# Nanobody variants against a Chlorovirus glutaredoxin

The target was glutaredoxin from Chlorovirus: MFLVFSKDGCKYCAMAIKLLTEMKKDFHVIKLLDVTELNETLFILGITAKTFPQVFMDGDHIGGYTELHEILTKEDNVFEINDDCF

The starting nanobody, numbered sequentially along its chain, was: EVQLVESGGGLVQPGGSLRLSCAASGFTYSDSWDYWVRQAPGKGLEWVSEISDSGSNIKYADSVEGRFTISRDNAKNTLYLQMNSLRPEDTAVYYCAKLWFDYSGPYRFGLNRGQGTLVTVSS

Folding the sequences together gives this model.
């Protein structure tokens, strides 16, 4: 089960949600206001994050969109990112 | 009202063992993930271990793998950390944390941490 920390107007957040939907994964989206709230939330686990999205897989923090895409496809070793949330 | 209460910390010699407990109460959720994290004196918070609500997905930090064992007793709503072969660098305040989700009605989530229990590994 996946968890996506997201915010409004985030291109890579939308891409992460689209990818999880297309791969028919169970997931939930948590909307936060900004990076400050993201860091305050994830600090409890010792995680420092500077961008959206932030993704958990079965409770394990795997990173952002790039890491999610890599795990779900396992066939791509190279990925070019354009991220409005970066 | 939700609570996480850690216990079992104390002073132990290098090579010794301790078992930490984290009693959870007041939570209503559909699914959760439980974590042990620690903070050594003068340092930031460090993730130690995690376990799924079912107990089927378990992970450890490299620094503790092979020495620490996370487990849970769902009947007692209690999380455990068995710490063996303790070293001075394991000295820290240990916290349990719970990331929980409630799918009934409007979607809700929370991330809670206890007050911590001190483990000191020293001669």
């Amino acid at each position: 089960m996946f968890l996506v920390f997201s915010k409004d107007g985030c291109k890579y957040c939308a891409m992460a949600i689209k990818l999880l939907t297309e791969m028919k994964k169970d997931f939930h989206v948590i909307k936060l206001l900004d990076v400050t709230e993201l860091n305050e939330t994830l600090f409890i686990l010792g995680i420092t994050a500077k961008t959206f999205p932030q993704v958990f897989m079965d409770g394990d923090h795997i990173g952002g969109y790039t890491e999610l895409h890599e795990i779900l496809t396992k066939e791509d070793n190279v990925f070019e990112i354009n991220d409005d949330c970066f | 009202e939700v609570q996480l209460v850690e216990s079992g910390g104390g002073l132990v010699q290098p090579g010794g063992s301790l078992r930490l407990s984290c009693a959870a109460s007041g939570f209503t959720y559909s699914d959760s993930w439980d974590y042990w994290v620690r903070q050594a004196p003068g340092k930031g918070l460090e993730w130690v271990s995690e376990i799924s609500d079912s107990g089927s997905n378990i992970k450890y930090a490299d620094s503790v793998e092979g020495r620490f064992t996370i487990s849970r007793d769902n009947a007692k709503n209690t999380l455990y950390l068995q710490m063996n072969s303790l070293r001075p660098e394991d000295t820290a305040v240990y916290y349990c944390a719970k990331l929980w989700f409630d799918y009934s009605g409007p979607y809700r989530f929370g991330l809670n941490r206890g007050q911590g229990t001190l483990v000191t590994v020293s001669s």

All structures and binding outcomes here were predicted by a model, and none was measured in the lab.

1. Y35F removed the hydroxyl from Tyr35 in CDR1, which lay against the target's Leu45 and hydrogen-bonded to the backbone of its Gly59. With this swap, the model predicted, the target would be held more weakly than by the parent, the best design so far. The mutant could not be placed reliably, suggesting that the hydroxyl helped anchor the nanobody.

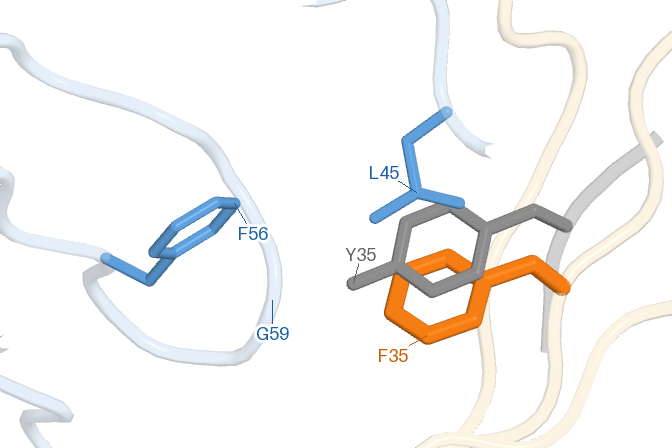
Y35F beside target Leu45, Phe56 and Gly59, with the old side chain gray, the new one orange and target residues blue. The close-ups each come from a single predicted structure, whose polar contacts are dashed; only those that persist from model to model count as bonds in the text.

2. Y35I and F109V replaced Tyr35 and CDR3's Phe109, which touched target Ile30, with smaller, branched residues. The predicted outcome was a loss of affinity, and no trustworthy binding geometry emerged. Losing the hydrogen bond or either aromatic ring could have been responsible.

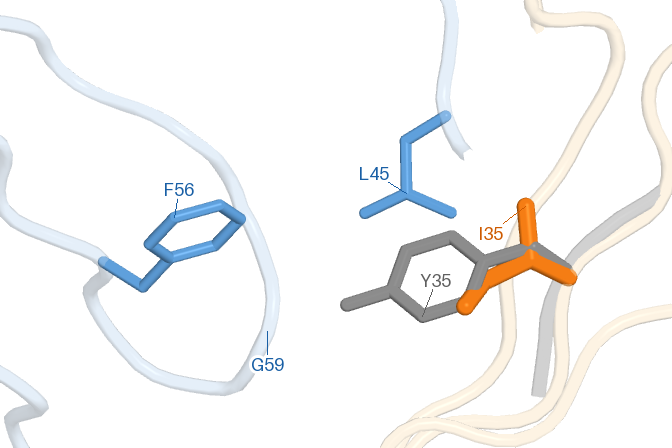
Y35I, laid onto the parent's pose, with target Leu45, Phe56 and Gly59.

3. F109W enlarged the CDR3 ring that rested on target Ile30. In silico, affinity improved greatly, and this mutant became the parent. Trp109 kept that contact and also reached the target's Phe5, on a strand, and Thr41, on a helix. The broad indole probably covered a largely nonpolar patch that phenylalanine could not span.

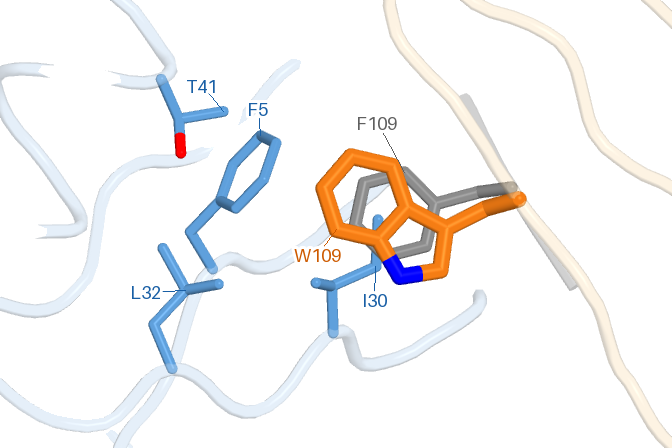
F109W with target Phe5, Ile30, Leu32 and Thr41.

4. Y107N and W109M changed CDR3 where Tyr107 met target His28 and Trp109 met target Phe5, Ile30 and Thr41. The model marked this mutant as probably a worse binder. Asn107 made no lasting contact, and Met109 retained only Ile30. Reduced aromatic coverage was a plausible cause, though the two swaps could not be separated.

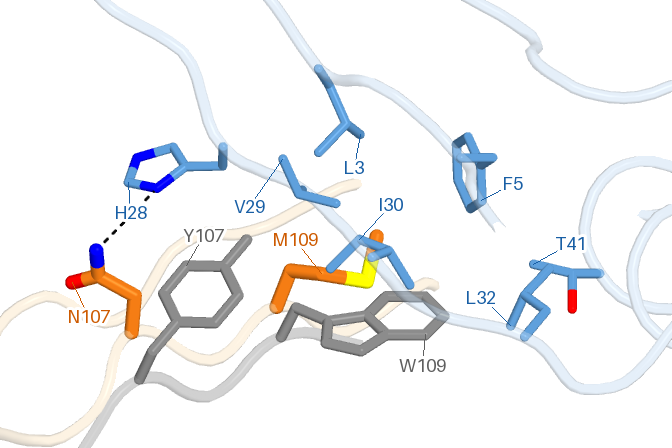
W109M and Y107N with target Leu3, Phe5, His28, Val29, Ile30, Leu32 and Thr41.

5. W109Y put a phenol in place of the indole spanning target Phe5, Ile30 and Thr41. By the model's reckoning, it bound more weakly than the parent. Tyr109 touched target Ile30 and Leu32 but missed Phe5 and Thr41, and neighboring CDR3 contacts were reshuffled. Being aromatic was apparently not enough without tryptophan's size and shape.

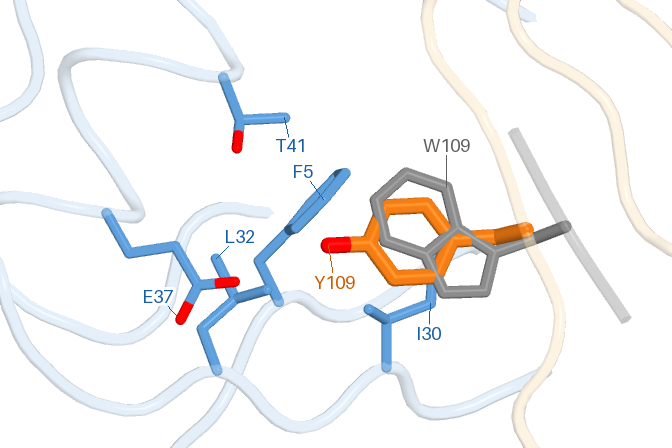
W109Y with target Phe5, Ile30, Leu32, Glu37 and Thr41.

6. Y35H substituted histidine for the tyrosine that touched target Leu45 and bonded to the Gly59 backbone. The swap was predicted to compromise affinity severely, and the model found no convincing placement. Histidine can form hydrogen bonds, but it may have been too short for this one and too polar for the neighboring leucine.

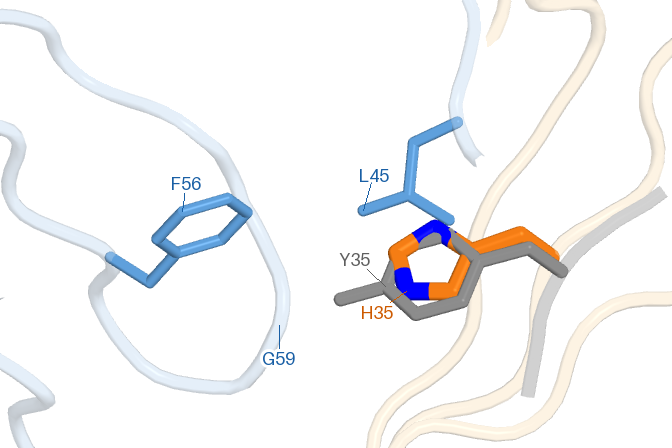
Y35H with target Leu45, Phe56 and Gly59.

7. Y35T and E50K changed that same tyrosine along with CDR2's Glu50, which sat against the target's like-charged Asp60. Were both adopted, the target would be expected to be held more weakly. The nanobody shifted, with Thr35 bonding to the backbone of target Ile44 and Lys50 to that of target Leu45, while the binder's Trp33 left target Met1, Leu3 and Phe56. The new bonds apparently did not make up for the original arrangement.

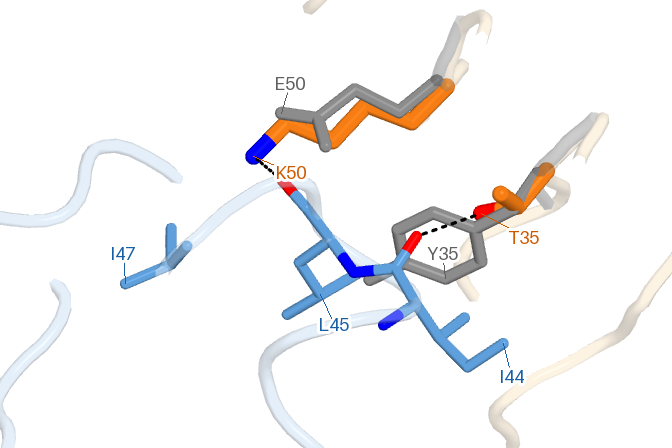
Y35T and E50K, with the parent laid onto the new pose, beside target Ile44, Leu45 and Ile47.

8. W33H shrank CDR1's Trp33, which in the parent covered target Met1, Leu3, Phe56, Asp58 and Gly59. The prediction was a large loss of affinity, with the docking left uncertain. A small, polar imidazole probably could not bridge the target's hydrophobic strand residues and adjoining loop as the indole had.

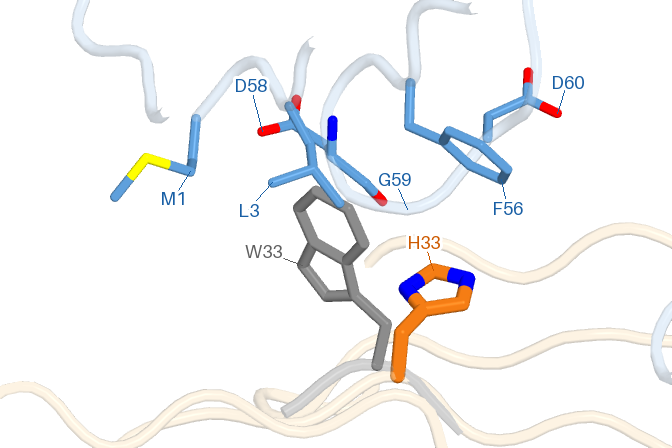
W33H with target Met1, Leu3, Phe56, Asp58, Gly59 and Asp60.

9. S52Q lengthened Ser52, a CDR2 residue that only grazed target Asp58. Computed affinity fell far below the parent's. Gln52 found no stable partner, the binder's Trp33 lost target Leu3 and Phe56, and its Asn57 lost a hydrogen bond to the Asp58 backbone. Serine may have mattered mainly by leaving room for its neighbors.

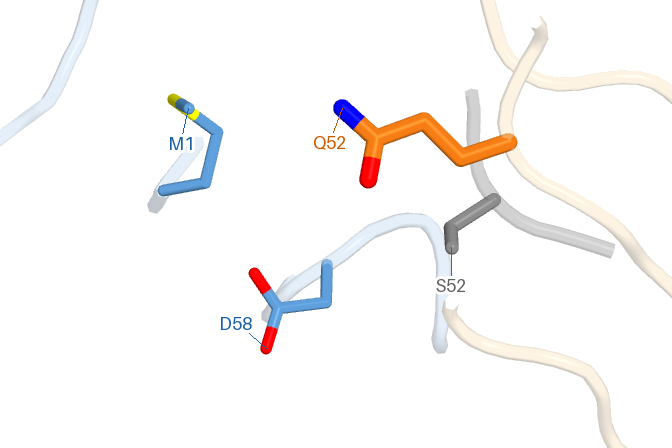
S52Q with target Met1 and Asp58.

10. E50Y replaced the glutamate beside target Asp60 with an uncharged ring. The model rated this as probably a neutral change, and the parent stayed. Tyr50 lay against target Gly59 and Asp60, while the binder's Asn57 lost its bond to the backbone of target Asp58. Any relief from charge repulsion may have been small or offset by that loss.

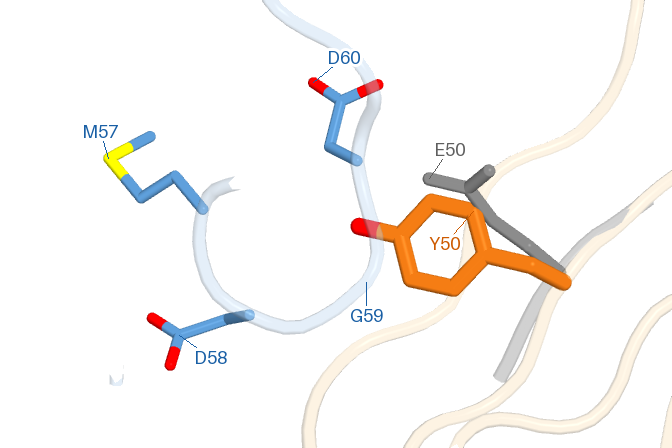
E50Y with target Met57, Asp58, Gly59 and Asp60.

11. D31Y and Y103E changed CDR1's Asp31, which had no consistent contact, and CDR3's Tyr103, which brushed target Met1 and His28. The model reckoned this mutant a stronger binder, and both swaps were carried forward. Tyr31 settled against Met1 and Glu103 against His28. Nearby, the binder's Trp33 gained a hydrogen bond to target Asp58 and its Leu99 reached target Leu3 and Phe56, although some other contacts lapsed. Either swap, or the rearrangement around them, could have supplied the gain.

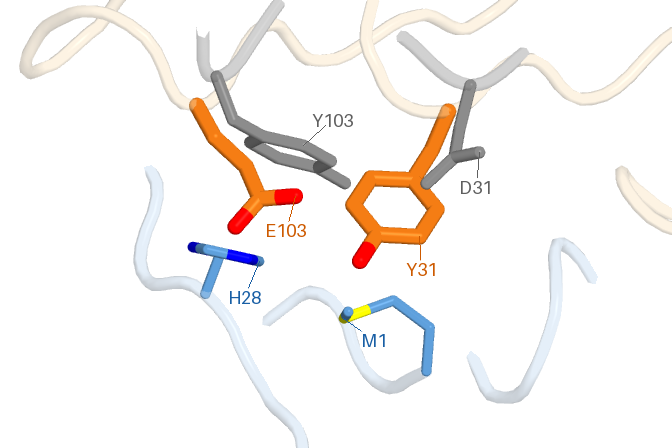
Y103E and D31Y with target Met1 and His28.

12. K59N removed the CDR2 lysine that formed a salt bridge with target Asp60. The swap left predicted affinity about the same and was not kept. Asn59 hardly reached Asp60, and other contacts traded places, with the binder's Asn57 regaining its bond to the backbone of target Asp58. The salt bridge was perhaps compensated for, or worth little, as is common for charges exposed to water.

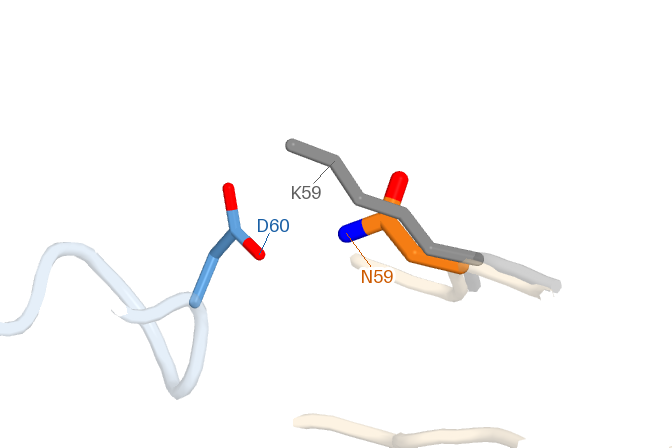
K59N with target Asp60.

13. N57T and W109A altered CDR2's Asn57, which hydrogen-bonded to target Asp58, and Trp109, which now covered target Phe5, Ile30, Leu32 and Thr41. With these swaps, the modelled hold on the target would be far weaker. Thr57 preserved the hydrogen bond, whereas Ala109 reached only Ile30. That pointed toward the missing indole, although neither swap was tested alone.

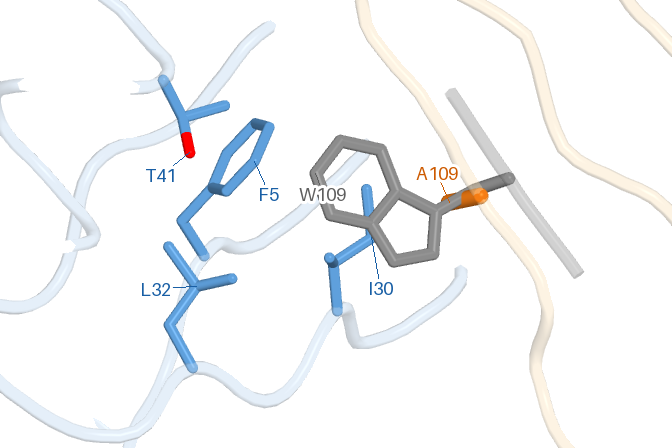
W109A with target Phe5, Ile30, Leu32 and Thr41.

14. Y107D and W109R put charges in place of Tyr107, which skimmed target Val29, and Trp109, on the patch around target Ile30. The predicted result was a steep loss of affinity, with no dependable structure for the complex. Arginine would plausibly suit that nonpolar patch poorly, but the aspartate may also have contributed.

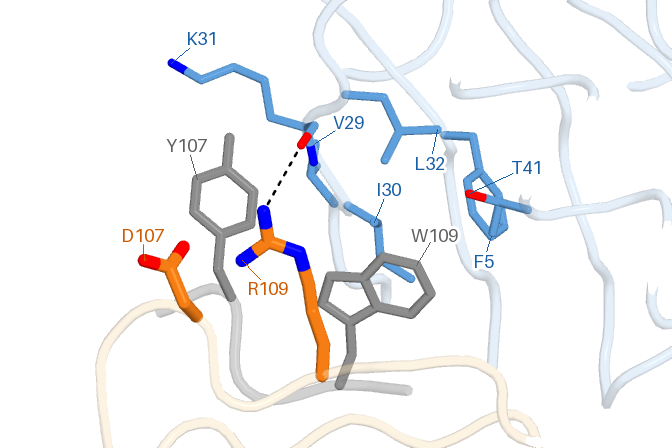
W109R and Y107D with target Phe5, Val29, Ile30, Lys31, Leu32 and Thr41.

15. F101V trimmed CDR3's Phe101, which contacted target Leu3, His28 and Ile30. In silico, affinity rose above the parent's, and the swap was kept. Val101 held on to Leu3 and His28 but gave up Ile30, so the contacts alone did not explain the gain. A compact hydrophobic residue may simply have fitted more easily against these strands.

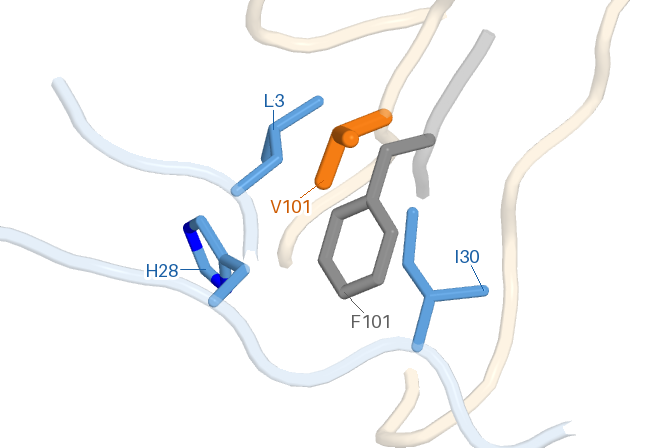
F101V with target Leu3, His28 and Ile30.

16. E103S shortened Glu103, which leaned on target His28 and hydrogen-bonded to it. The prediction read as probably neutral, so glutamate stayed. Ser103 made only glancing contact with the histidine, suggesting that the hydrogen bond added little.

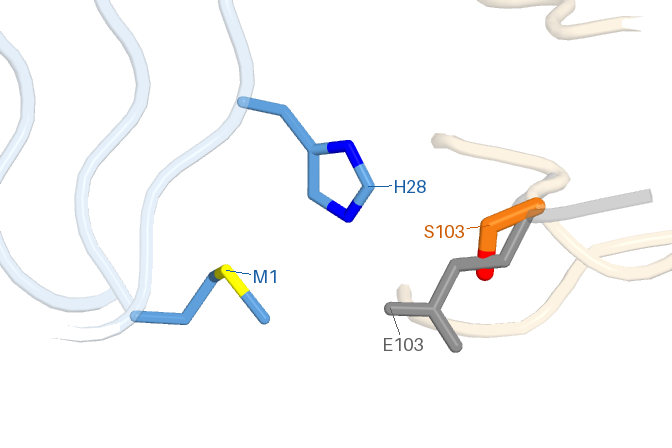
E103S with target Met1 and His28.

17. Y31L exchanged the CDR1 ring lying against target Met1 for an aliphatic side chain. As the model judged it, the mutant bound about as well as the parent, which was retained. Leu31 still touched Met1, though the binder's Val101 lost target His28. Either side chain seemed to offer the methionine enough nonpolar surface.

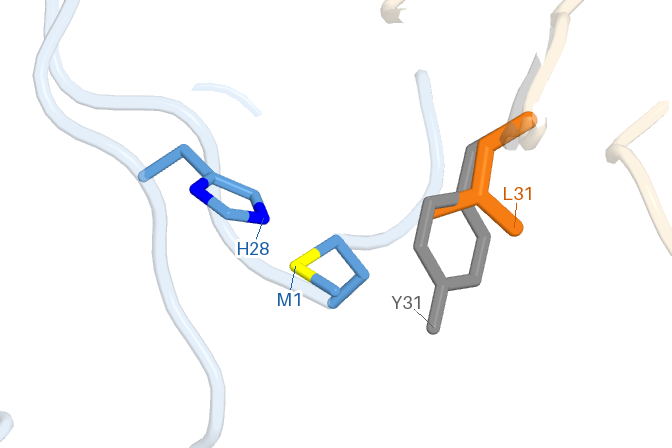
Y31L with target Met1 and His28.

18. Y35N placed a short amide where Tyr35 touched target Leu45 and Gly59 and bonded to the latter's backbone. The swap sharply reduced computed affinity. Asn35 still met that leucine but lost Gly59 altogether, and the binder's Leu99 slipped off target Phe56. As with the other replacements here, the likely problem was the lack of a hydroxyl held out on a long, rigid side chain.

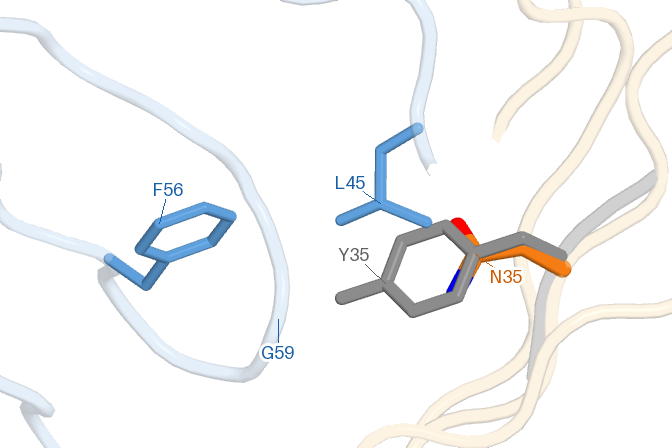
Y35N with target Leu45, Phe56 and Gly59.

19. L99W enlarged CDR3's Leu99, which sat against target Leu3 and Phe56. Had it been adopted, the target would have been held far more weakly, according to the prediction. Trp99 added target Phe5 and Leu45 to those contacts, but the binder's Trp109 lost target Phe5 and Leu32, and its Val101 lost target His28. The new indole probably crowded a better-placed one.

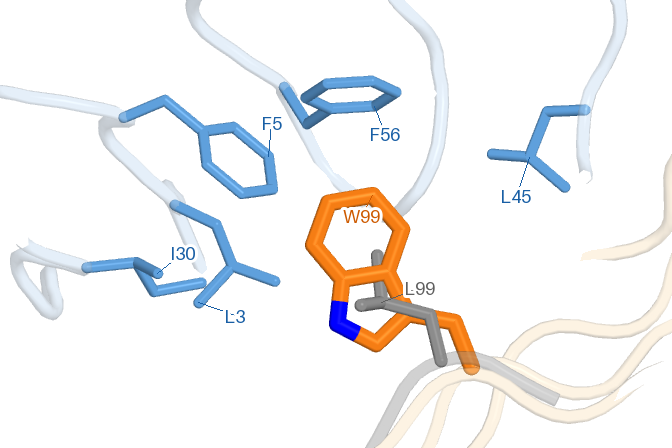
L99W with target Leu3, Phe5, Ile30, Leu45 and Phe56.

The best design overall was mutant 15, which carried D31Y, F101V, Y103E and F109W. It was predicted to bind far better than the starting nanobody, with a confidently modelled interface.

Its sequence was: EVQLVESGGGLVQPGGSLRLSCAASGFTYSYSWDYWVRQAPGKGLEWVSEISDSGSNIKYADSVEGRFTISRDNAKNTLYLQMNSLRPEDTAVYYCAKLWVDESGPYRWGLNRGQGTLVTVSS

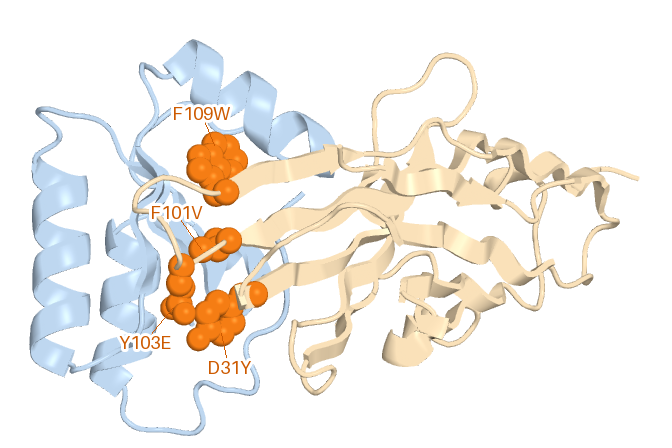
The final complex, with the target pale blue, the binder pale orange and side chains that differ from the start as orange spheres.

Against this target, the predictions favored a binder built on three aromatic residues. Trp109 covered the patch formed by target Phe5, Ile30, Leu32 and Thr41, and outperformed both phenylalanine and tyrosine. Trp33 stretched from target Met1 and Leu3 to the loop at Asp58 and Gly59. Tyr35 combined contact with target Leu45 and a hydrogen bond to the Gly59 backbone, and every mutant lacking it fared worse. The binder's Val37, Leu45, Leu111 and Arg113 met the target around its helical Ile44 and Leu45, but were never varied.

Around those anchors, the model preferred modest side chains on the binder: serine over glutamine at 52, leucine over tryptophan at 99, and valine over phenylalanine at 101. It was more tolerant elsewhere, accepting tyrosine or leucine at 31, glutamate or tyrosine at 50, lysine or asparagine at 59, and glutamate or serine at 103. Charge pairing near target Asp60 appeared to matter little. The predictions argued most strongly against shrinking the aromatic anchors or adding bulk that disturbed them, even when the larger residue made new contacts of its own.